# Tuning a helical minibinder against a STAS/SEC14 domain

The binder covers a largely hydrophobic surface formed by two helical stretches of its target and the loops leading into them. That target is a STAS/SEC14 domain-containing protein from a Candidatus Thermofonsia Clade 1 bacterium.

Target sequence: MPIHIEWYDPENNIVLSTFIGDTELAEIEEALTTYIGFLEKSERMVHFMADMRQLGKAKGFAFSEIKLLQQFLKHPRMGYTVMIGRQPGVHFVLKVLSQLFNLRYATFGDVEEGARYLREVIRIHGL

Starting binder, 82 residues: QTVEEVLAWADRLIEEFIKEFREEVAEAAEEEEEEEEPPPPLPPGLTPDQEDQMLWYVDFLVNLALSLVVDVLEEQEAARAQ

In silico complex, binder last:
Amino acid sequence: MPIHIEWYDPENNIVLSTFIGDTELAEIEEALTTYIGFLEKSERMVHFMADMRQLGKAKGFAFSEIKLLQQFLKHPRMGYTVMIGRQPGVHFVLKVLSQLFNLRYATFGDVEEGARYLREVIRIHGL
Amino acid sequence: QTVEEVLAWADRLIEEFIKEFREEVAEAAEEEEEEEEPPPPLPPGLTPDQEDQMLWYVDFLVNLALSLVVDVLEEQEAARAQ
Repeated sequence: MPIHIEWYDPENNIVLSTFIGDTELAEIEEALTTYIGFLEKSERMVHFMADMRQLGKAKGFAFSEIKLLQQFLKHPRMGYTVMIGRQPGVHFVLKVLSQLFNLRYATFGDVEEGARYLREVIRIHGL
Repeated sequence: QTVEEVLAWADRLIEEFIKEFREEVAEAAEEEEEEEEPPPPLPPGLTPDQEDQMLWYVDFLVNLALSLVVDVLEEQEAARAQ
């Protein structure tokens, strides 16, 4: 499974996704469905980290995946997002998603830095 | 708010993305500082892998734009049903 999704810090409702290697459209759809599942089951905001340091290639992006992405990003309990790693183009896409869907995001070099950021913003905003 | 406005926005966005992606890749190559014996310079432009990655993002932006167009059309149909 090239996309591993798990609770990173269940007490603070932080989910970690780890991307390893190439991905197929079905795997992206499954991941988005899993994200929505975390949001649906929680009574509080859920925050997400995506570790993209080992992300491989992905080919295409279907219209259905965009609709799932919109459902995820618009979810009432969608919290803050952190991206781990440096990939060309990611910042531009996150900027677009932030403008369209009020995505609250930051980028960091490793998971521990991202987690510290999320815990701080959760503490400050009482989330 | 109109289909034509969304498509014009998408065209500008894709042009900006391509420009910024090429700049970002070029900046990353410059940050790979001189080794004592640097490899031969690559031709200007993107490697095949970088081009594939750029095209993946363009495909994403196109499908995002299409999703927004569908939203506009659905809102127009809902308004007529009133």

The binder's first helix lies along target P88, G89, F92 and V96. Its second runs from the target's K57–A62 loop across F63, I66, V93 and L100. Every structure and binding effect described here is computed, not measured. Each variant is built on the running best, initially the starting binder, and all substitutions are in the binder.

Variant 1. F60I/N63M changes the middle of helix 2. Binder F60 sits against target F61, I66, L69 and V93, while N63 touches I66 and hydrogen-bonds to the F61 backbone. Will the pair let the binder engage the target more strongly? Result: No, about as strongly, the prediction says, so the starting design stays. I60 reaches only target F61, but M63 spreads along F61, A62, F63 and I66, and binder L64 picks up target L97. New hydrophobic contact may offset what the smaller side chain gives up, along with the lost hydrogen bonds to the target loop.

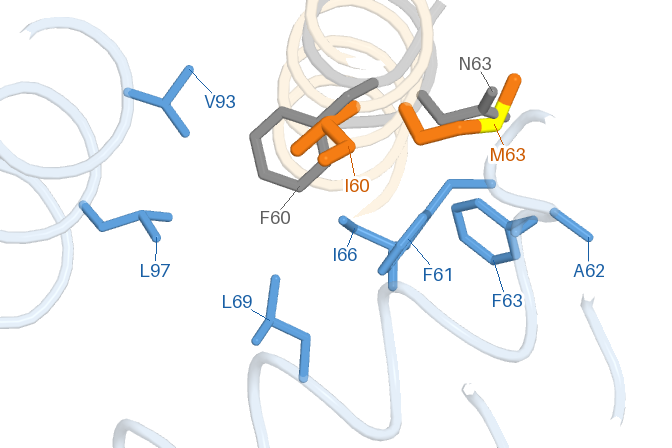
N63M and F60I near target F61, F63, I66 and V93, with old side chains in gray, new ones in orange and target residues in blue. The close-ups each come from a single predicted structure, whose polar contacts are dashed; the text follows the consensus of the predictions, so the two can differ.

Variant 2. F21Q/D59E alters both helices. Binder F21 covers target P88 and G89, and D59 hydrogen-bonds to the backbone of target F61. In terms of predicted binding, is this an improvement or a regression over the running best? Result: A large regression, with no reliable placement of the binder. Glutamine may be a poor substitute for a flat ring over proline and glycine, or glutamate may be too long for the backbone bond.

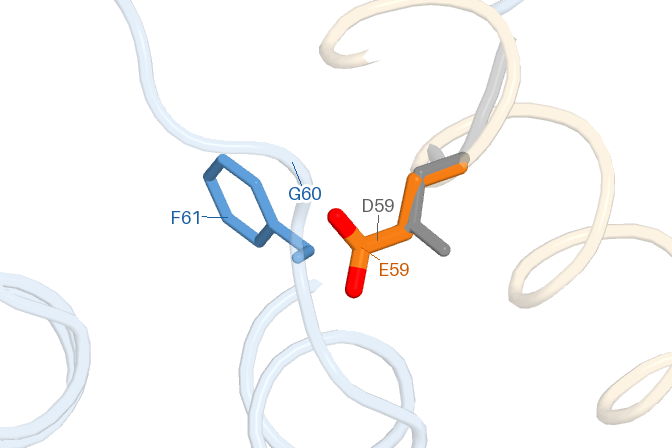
D59E beside target G60 and F61.

Variant 3. E20A/D59N removes two negative charges. Binder E20 leans on target F92 and forms a salt bridge with K95, while D59 holds the target F61 backbone. Is predicted binding gained or reduced? Result: Neither; it's essentially unchanged, and the variant is set aside. A20 still touches F92 and N59 keeps the backbone bond. The salt bridge goes, as do the hydrogen bonds from binder Q53 and W56, so these appear expendable in this setting.

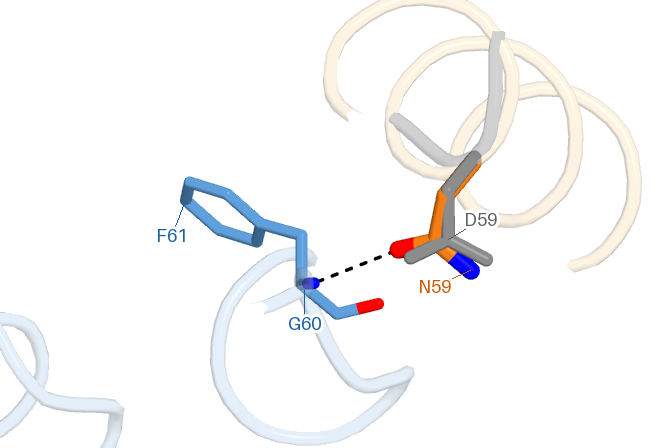
D59N next to target G60 and F61.

Variant 4. D59N/N63Q changes both binder residues that hydrogen-bond to the target F61 backbone; N63 also touches target I66. How would this change the modelled interaction? Result: It would strengthen it, and this becomes the running best. N59 keeps its bond, while Q63 gives up its own and lies against target A62 and I66. The extra methylene may suit this mostly nonpolar spot. D59N was also in the neutral variant 3, which hints at a role for Q63, but neither substitution is tested alone.

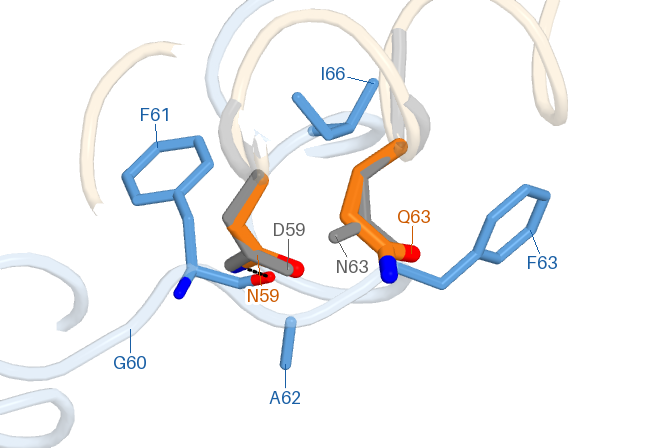
N63Q and D59N alongside target G60, F61, A62, F63 and I66.

Variant 5. E16Q/L61I makes conservative changes around target F92, which binder E16 rests against and L61 only grazes. Would it hurt how the binder sticks to the target? Result: Yes, it's predicted to hurt. Both new residues meet F92 much as before, but binder L64 loses target I66 and L68 loses target L100. Isoleucine, which branches close to the backbone, may shift helix 2, though the local contacts don't settle the cause.

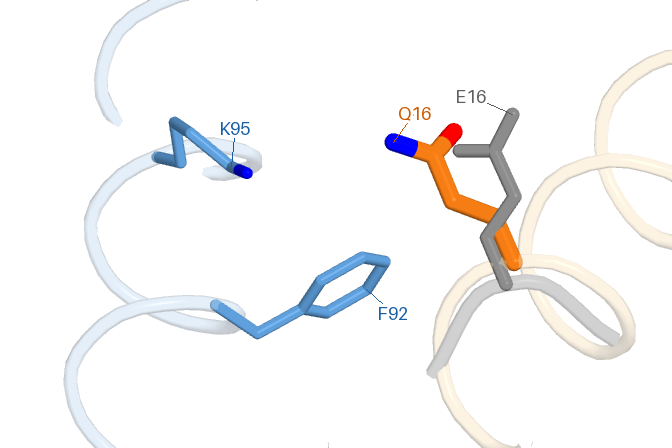
E16Q near target F92 and K95.

Variant 6. E16G/F17A trims neighboring side chains on helix 1. Binder E16 touches target F92, and F17 touches both G89 and F92. Will this let the binder engage the target more strongly? Result: No, far less strongly in the prediction, which finds no dependable docked arrangement. The pair probably strips much of the cover from F92, and glycine may also loosen the helix.

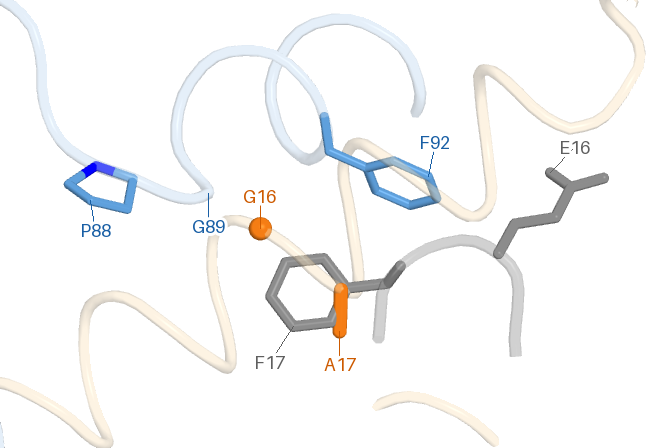
F17A and E16G near target P88, G89 and F92, with the variant laid onto the earlier design's pose.

Variant 7. F21W/Q63V enlarges the binder ring over target P88 and G89 and shortens the side chain against target A62 and I66. Is it a predicted improvement or a regression? Result: A regression. V63 keeps those neighbors and adds target F63, but W21 touches only G89, and binder V25 also comes off P88. The bulkier ring may fit this turn poorly, although valine's weak preference for helices could contribute.

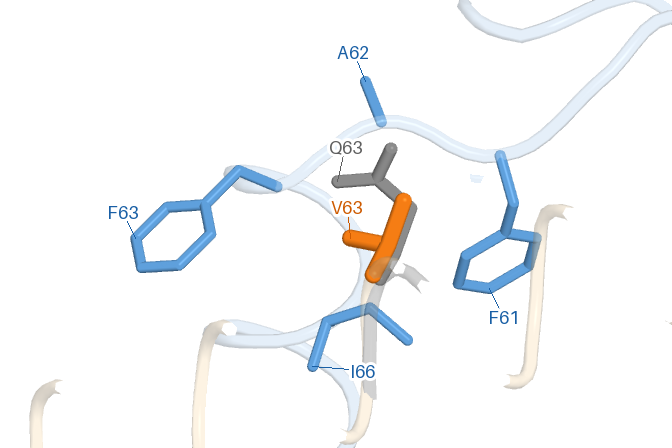
Q63V among target F61, A62, F63 and I66.

Variant 8. Y57K/L64Q puts polar side chains on helix 2. Binder Y57 lies over target G89 and V93, and L64 nestles among target I66, L100 and F101. Is binding expected to be gained or reduced? Result: Sharply reduced, and the complex can't be modelled with confidence. Burying a charge or an amide is costly without polar partners, and these hydrophobic patches likely offer none. Either substitution could be responsible.

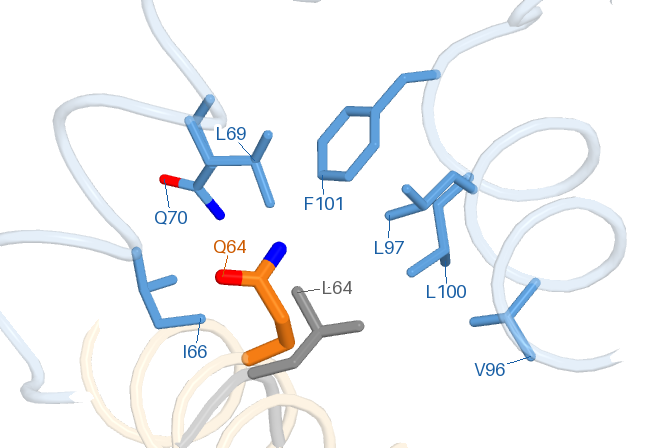
L64Q near target I66, L97, L100 and F101, with the variant laid onto the earlier design's pose.

Variant 9. W9I/Q53M acts at opposite ends of the interface. Binder W9 contacts target L100, and Q53 hydrogen-bonds to the backbone of target P88. How would the predicted interaction change? Result: It would weaken greatly, leaving no trustworthy binding geometry. Isoleucine has less reach than tryptophan, and methionine cannot replace the amide's hydrogen bond. That bond lapsed harmlessly in variant 3, so its loss alone is an unlikely explanation.

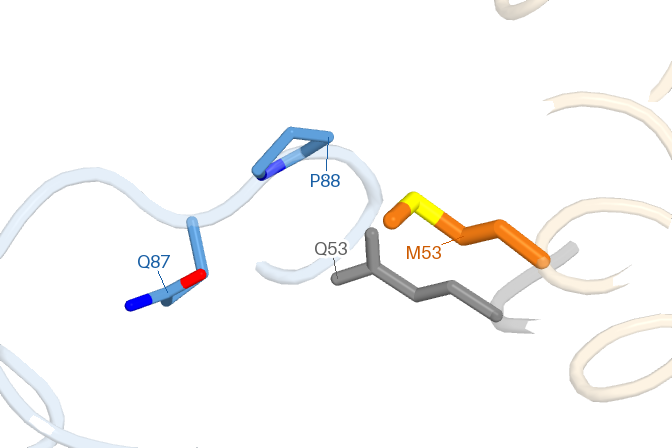
Q53M beside target Q87 and P88.

Variant 10. L13F/F17Y adds bulk to helix 1, where binder L13 meets target F92 and V96 and F17 meets G89 and F92. Would this hurt the binder's hold? Result: Yes, it's predicted to hurt badly, and no convincing complex emerges. The space around F92 may be too tight for another ring, or for the added hydroxyl of tyrosine.

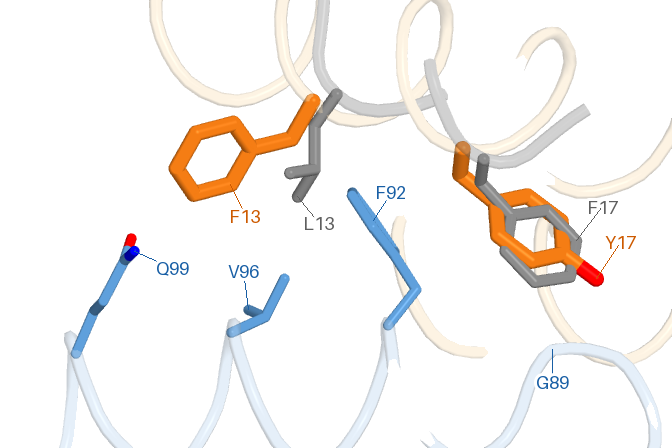
L13F and F17Y near target G89, F92, V96 and Q99.

Variant 11. Q53L/F60W replaces the binder's hydrogen-bond donor to target P88 and enlarges the ring that sits among target F61, I66, L69 and V93. Will the binder engage more strongly? Result: No, it's predicted to engage much less strongly. W60 extends to target V96 and L97, while L53 hardly reaches P88 and binder W56 loses target K59. A wider footprint need not be a better fit: tryptophan may crowd the pocket. This variant also shares with variant 9 a nonpolar residue at position 53.

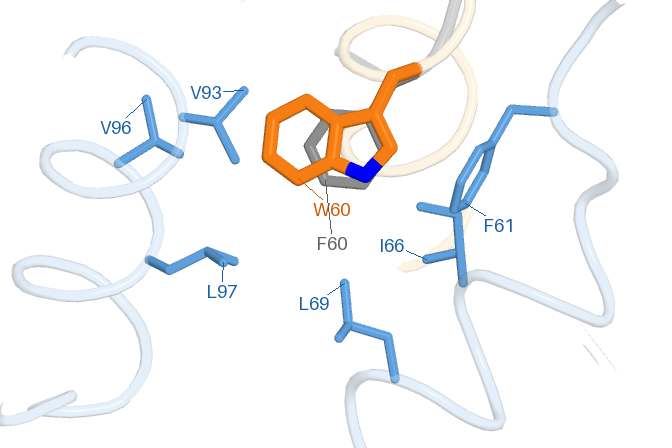
F60W amid target F61, I66, L69, V93, V96 and L97.

Variant 12. E24A/E31P changes the later part of helix 1. Binder E24 touches target P88 and hydrogen-bonds to the G89 backbone, while E31 has no consistent target partner. For computed binding, is this an improvement or a regression? Result: A large regression. A24 still touches P88 but cannot make the hydrogen bond, and binder Q63 slips off target A62. P31 makes no steady contact, yet proline can disrupt a helix, so the lost bond may be only part of the cause.

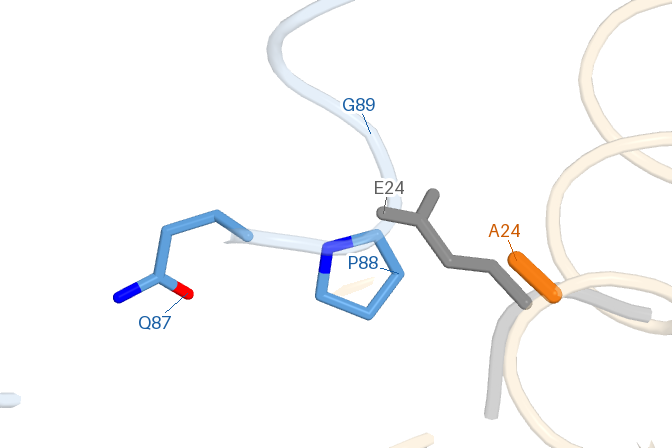
E24A next to target Q87, P88 and G89.

Variant 13. L13T/A28Q places polar residues on helix 1. Binder L13 touches target F92 and V96, and A28 has no lasting contact with the target. Is predicted binding gained or reduced? Result: Gained, making this the new running best. T13 keeps F92 but lets go of V96, and Q28 hydrogen-bonds to the backbone of target R86. Binder E31 now forms a salt bridge with R86, and Q53 adds a hydrogen bond to target Q87. This polar network plausibly outweighs small losses at binder W56 and Q63, though the smaller residue at 13 may also help the helix settle.

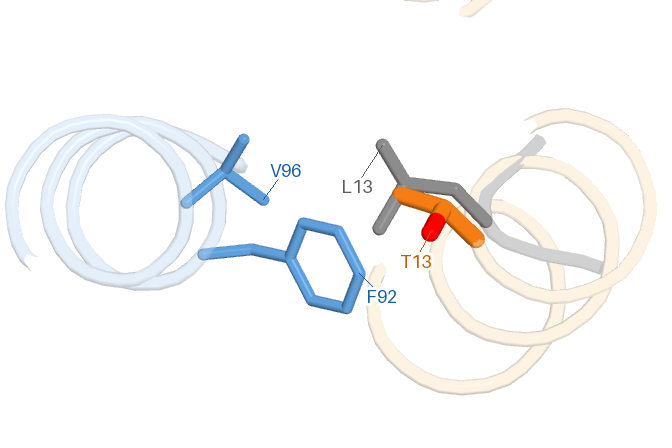
L13T near target F92 and V96.

Variant 14. E24D/S67A shortens a side chain on each helix. Binder E24 touches target P88 and bonds to the G89 backbone, while S67 touches target F63 and hydrogen-bonds to Q70. How would this change the modelled interaction? Result: It would weaken it. D24 bonds to target H91 instead of G89, and binder Q53 loses its bonds to Q87 and P88. A67 keeps F63, and binder D71 takes over the bond to Q70. That replacement makes the disturbance around P88 the likelier cause.

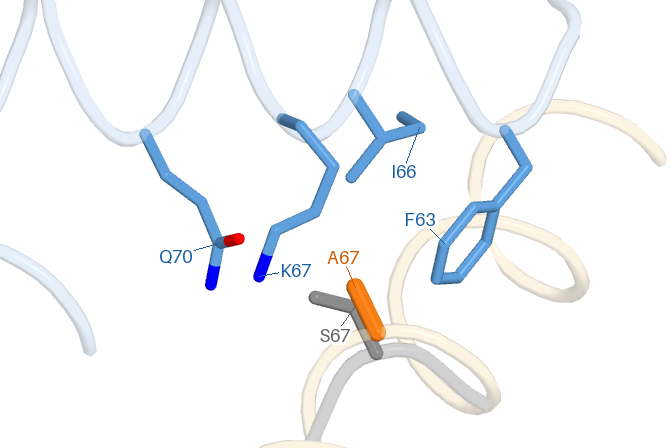
S67A near target F63, I66, K67 and Q70.

Variant 15. E20Q/W56F neutralizes the binder residue that touches target F92 and pairs with K95, and shrinks the ring lying along target A58, G60 and F61. Would this hurt how the binder sticks? Result: No, the prediction shows no real effect, and the running best stands. Q20 keeps F92, F56 keeps the same loop contacts, and binder D52 gains a salt bridge with target K57. As in variants 1 and 3, the bridge to K95 seems dispensable.

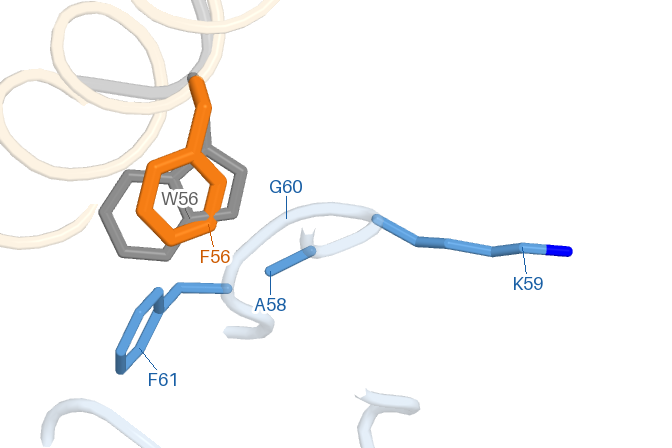
W56F along target A58, K59, G60 and F61.

Variant 16. L55E/W56F adds a charge at binder L55, which makes no regular target contact, and shrinks the adjacent ring on target A58, G60 and F61. Will the binder engage more strongly? Result: No, about as strongly by the computation, so neither substitution is kept. E55 stays clear of the target, F56 preserves the loop contacts, and binder D52 again pairs with target K57. A single aromatic ring appears sufficient here.

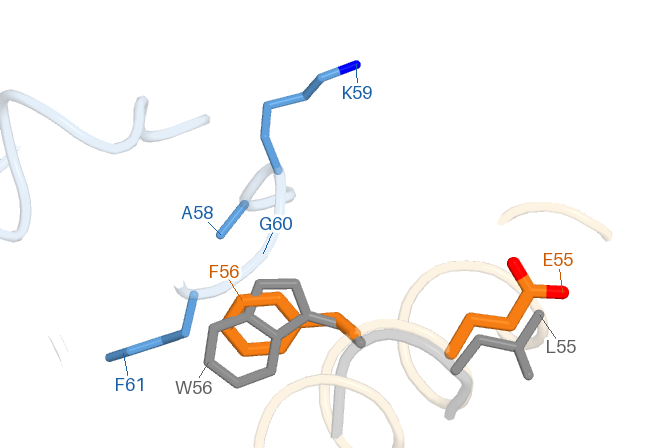
W56F and L55E beside target A58, K59, G60 and F61.

Variant 17. E23K/E24D reverses the charge of binder E23, which has no steady target partner, and shortens E24 at target P88 and G89. Is this a predicted improvement or a regression? Result: A regression. K23 finds no partner, and D24 retains the G89 bond this time. However, binder F21 loses G89, Q53 loses its bond to P88, and E20 loses its bridge to K95. Both E24D variants fare worse and lose the Q53–P88 bond, suggesting that glutamate's length helps space the binder from this loop.

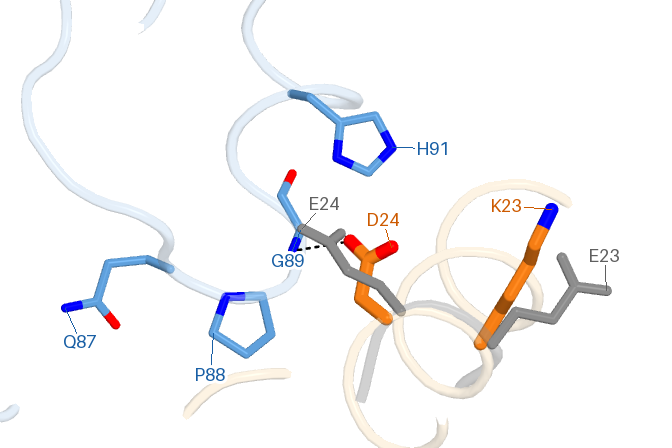
E24D and E23K near target Q87, P88, G89 and H91.

The overall best is variant 13, which carries L13T/A28Q/D59N/N63Q. It has a confidently modelled interface and is predicted to bind better than the starting design.

Final binder: QTVEEVLAWADRTIEEFIKEFREEVAEQAEEEEEEEEPPPPLPPGLTPDQEDQMLWYVNFLVQLALSLVVDVLEEQEAARAQ

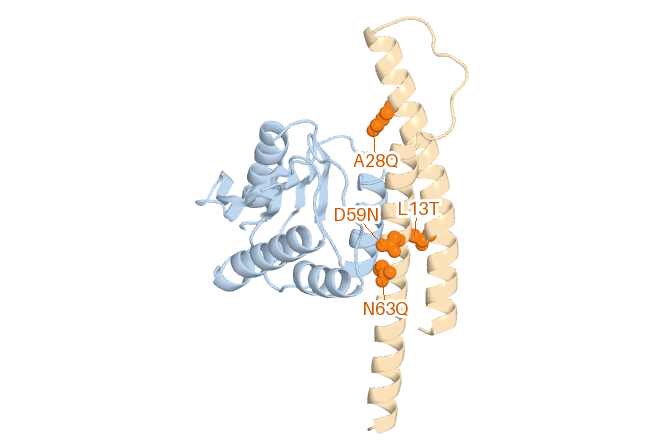
The whole final complex, with the target in pale blue, the binder in pale orange and the side chains that differ from the start as orange spheres.

So what does this target want? Because substitutions come in pairs, single-position preferences are inferences. The predictions favor a hydrophobic center: binder F17 on target F92, F21 over P88 and G89, Y57 against V93, and F60 and L64 around I66, with W9 reaching L100. Binder position 56 accepts either tryptophan or phenylalanine, and position 60 tolerates isoleucine when paired with M63.

Around that center, the predictions favor polar side chains that reach the target's loops. Binder E24, Q28, E31 and Q53 hold the target's R86–G89 stretch, while N59 and Q63 sit along F61–I66. Threonine suits binder position 13 in combination with Q28, and the charge at position 20 appears optional.

The changes to avoid, on these predictions, are larger rings at binder positions 13, 21 or 60, stripping or enlarging F17, polar residues at 21, 57 or 64, a shorter side chain at 24, a nonpolar one at 53, and glycine or proline within helix 1.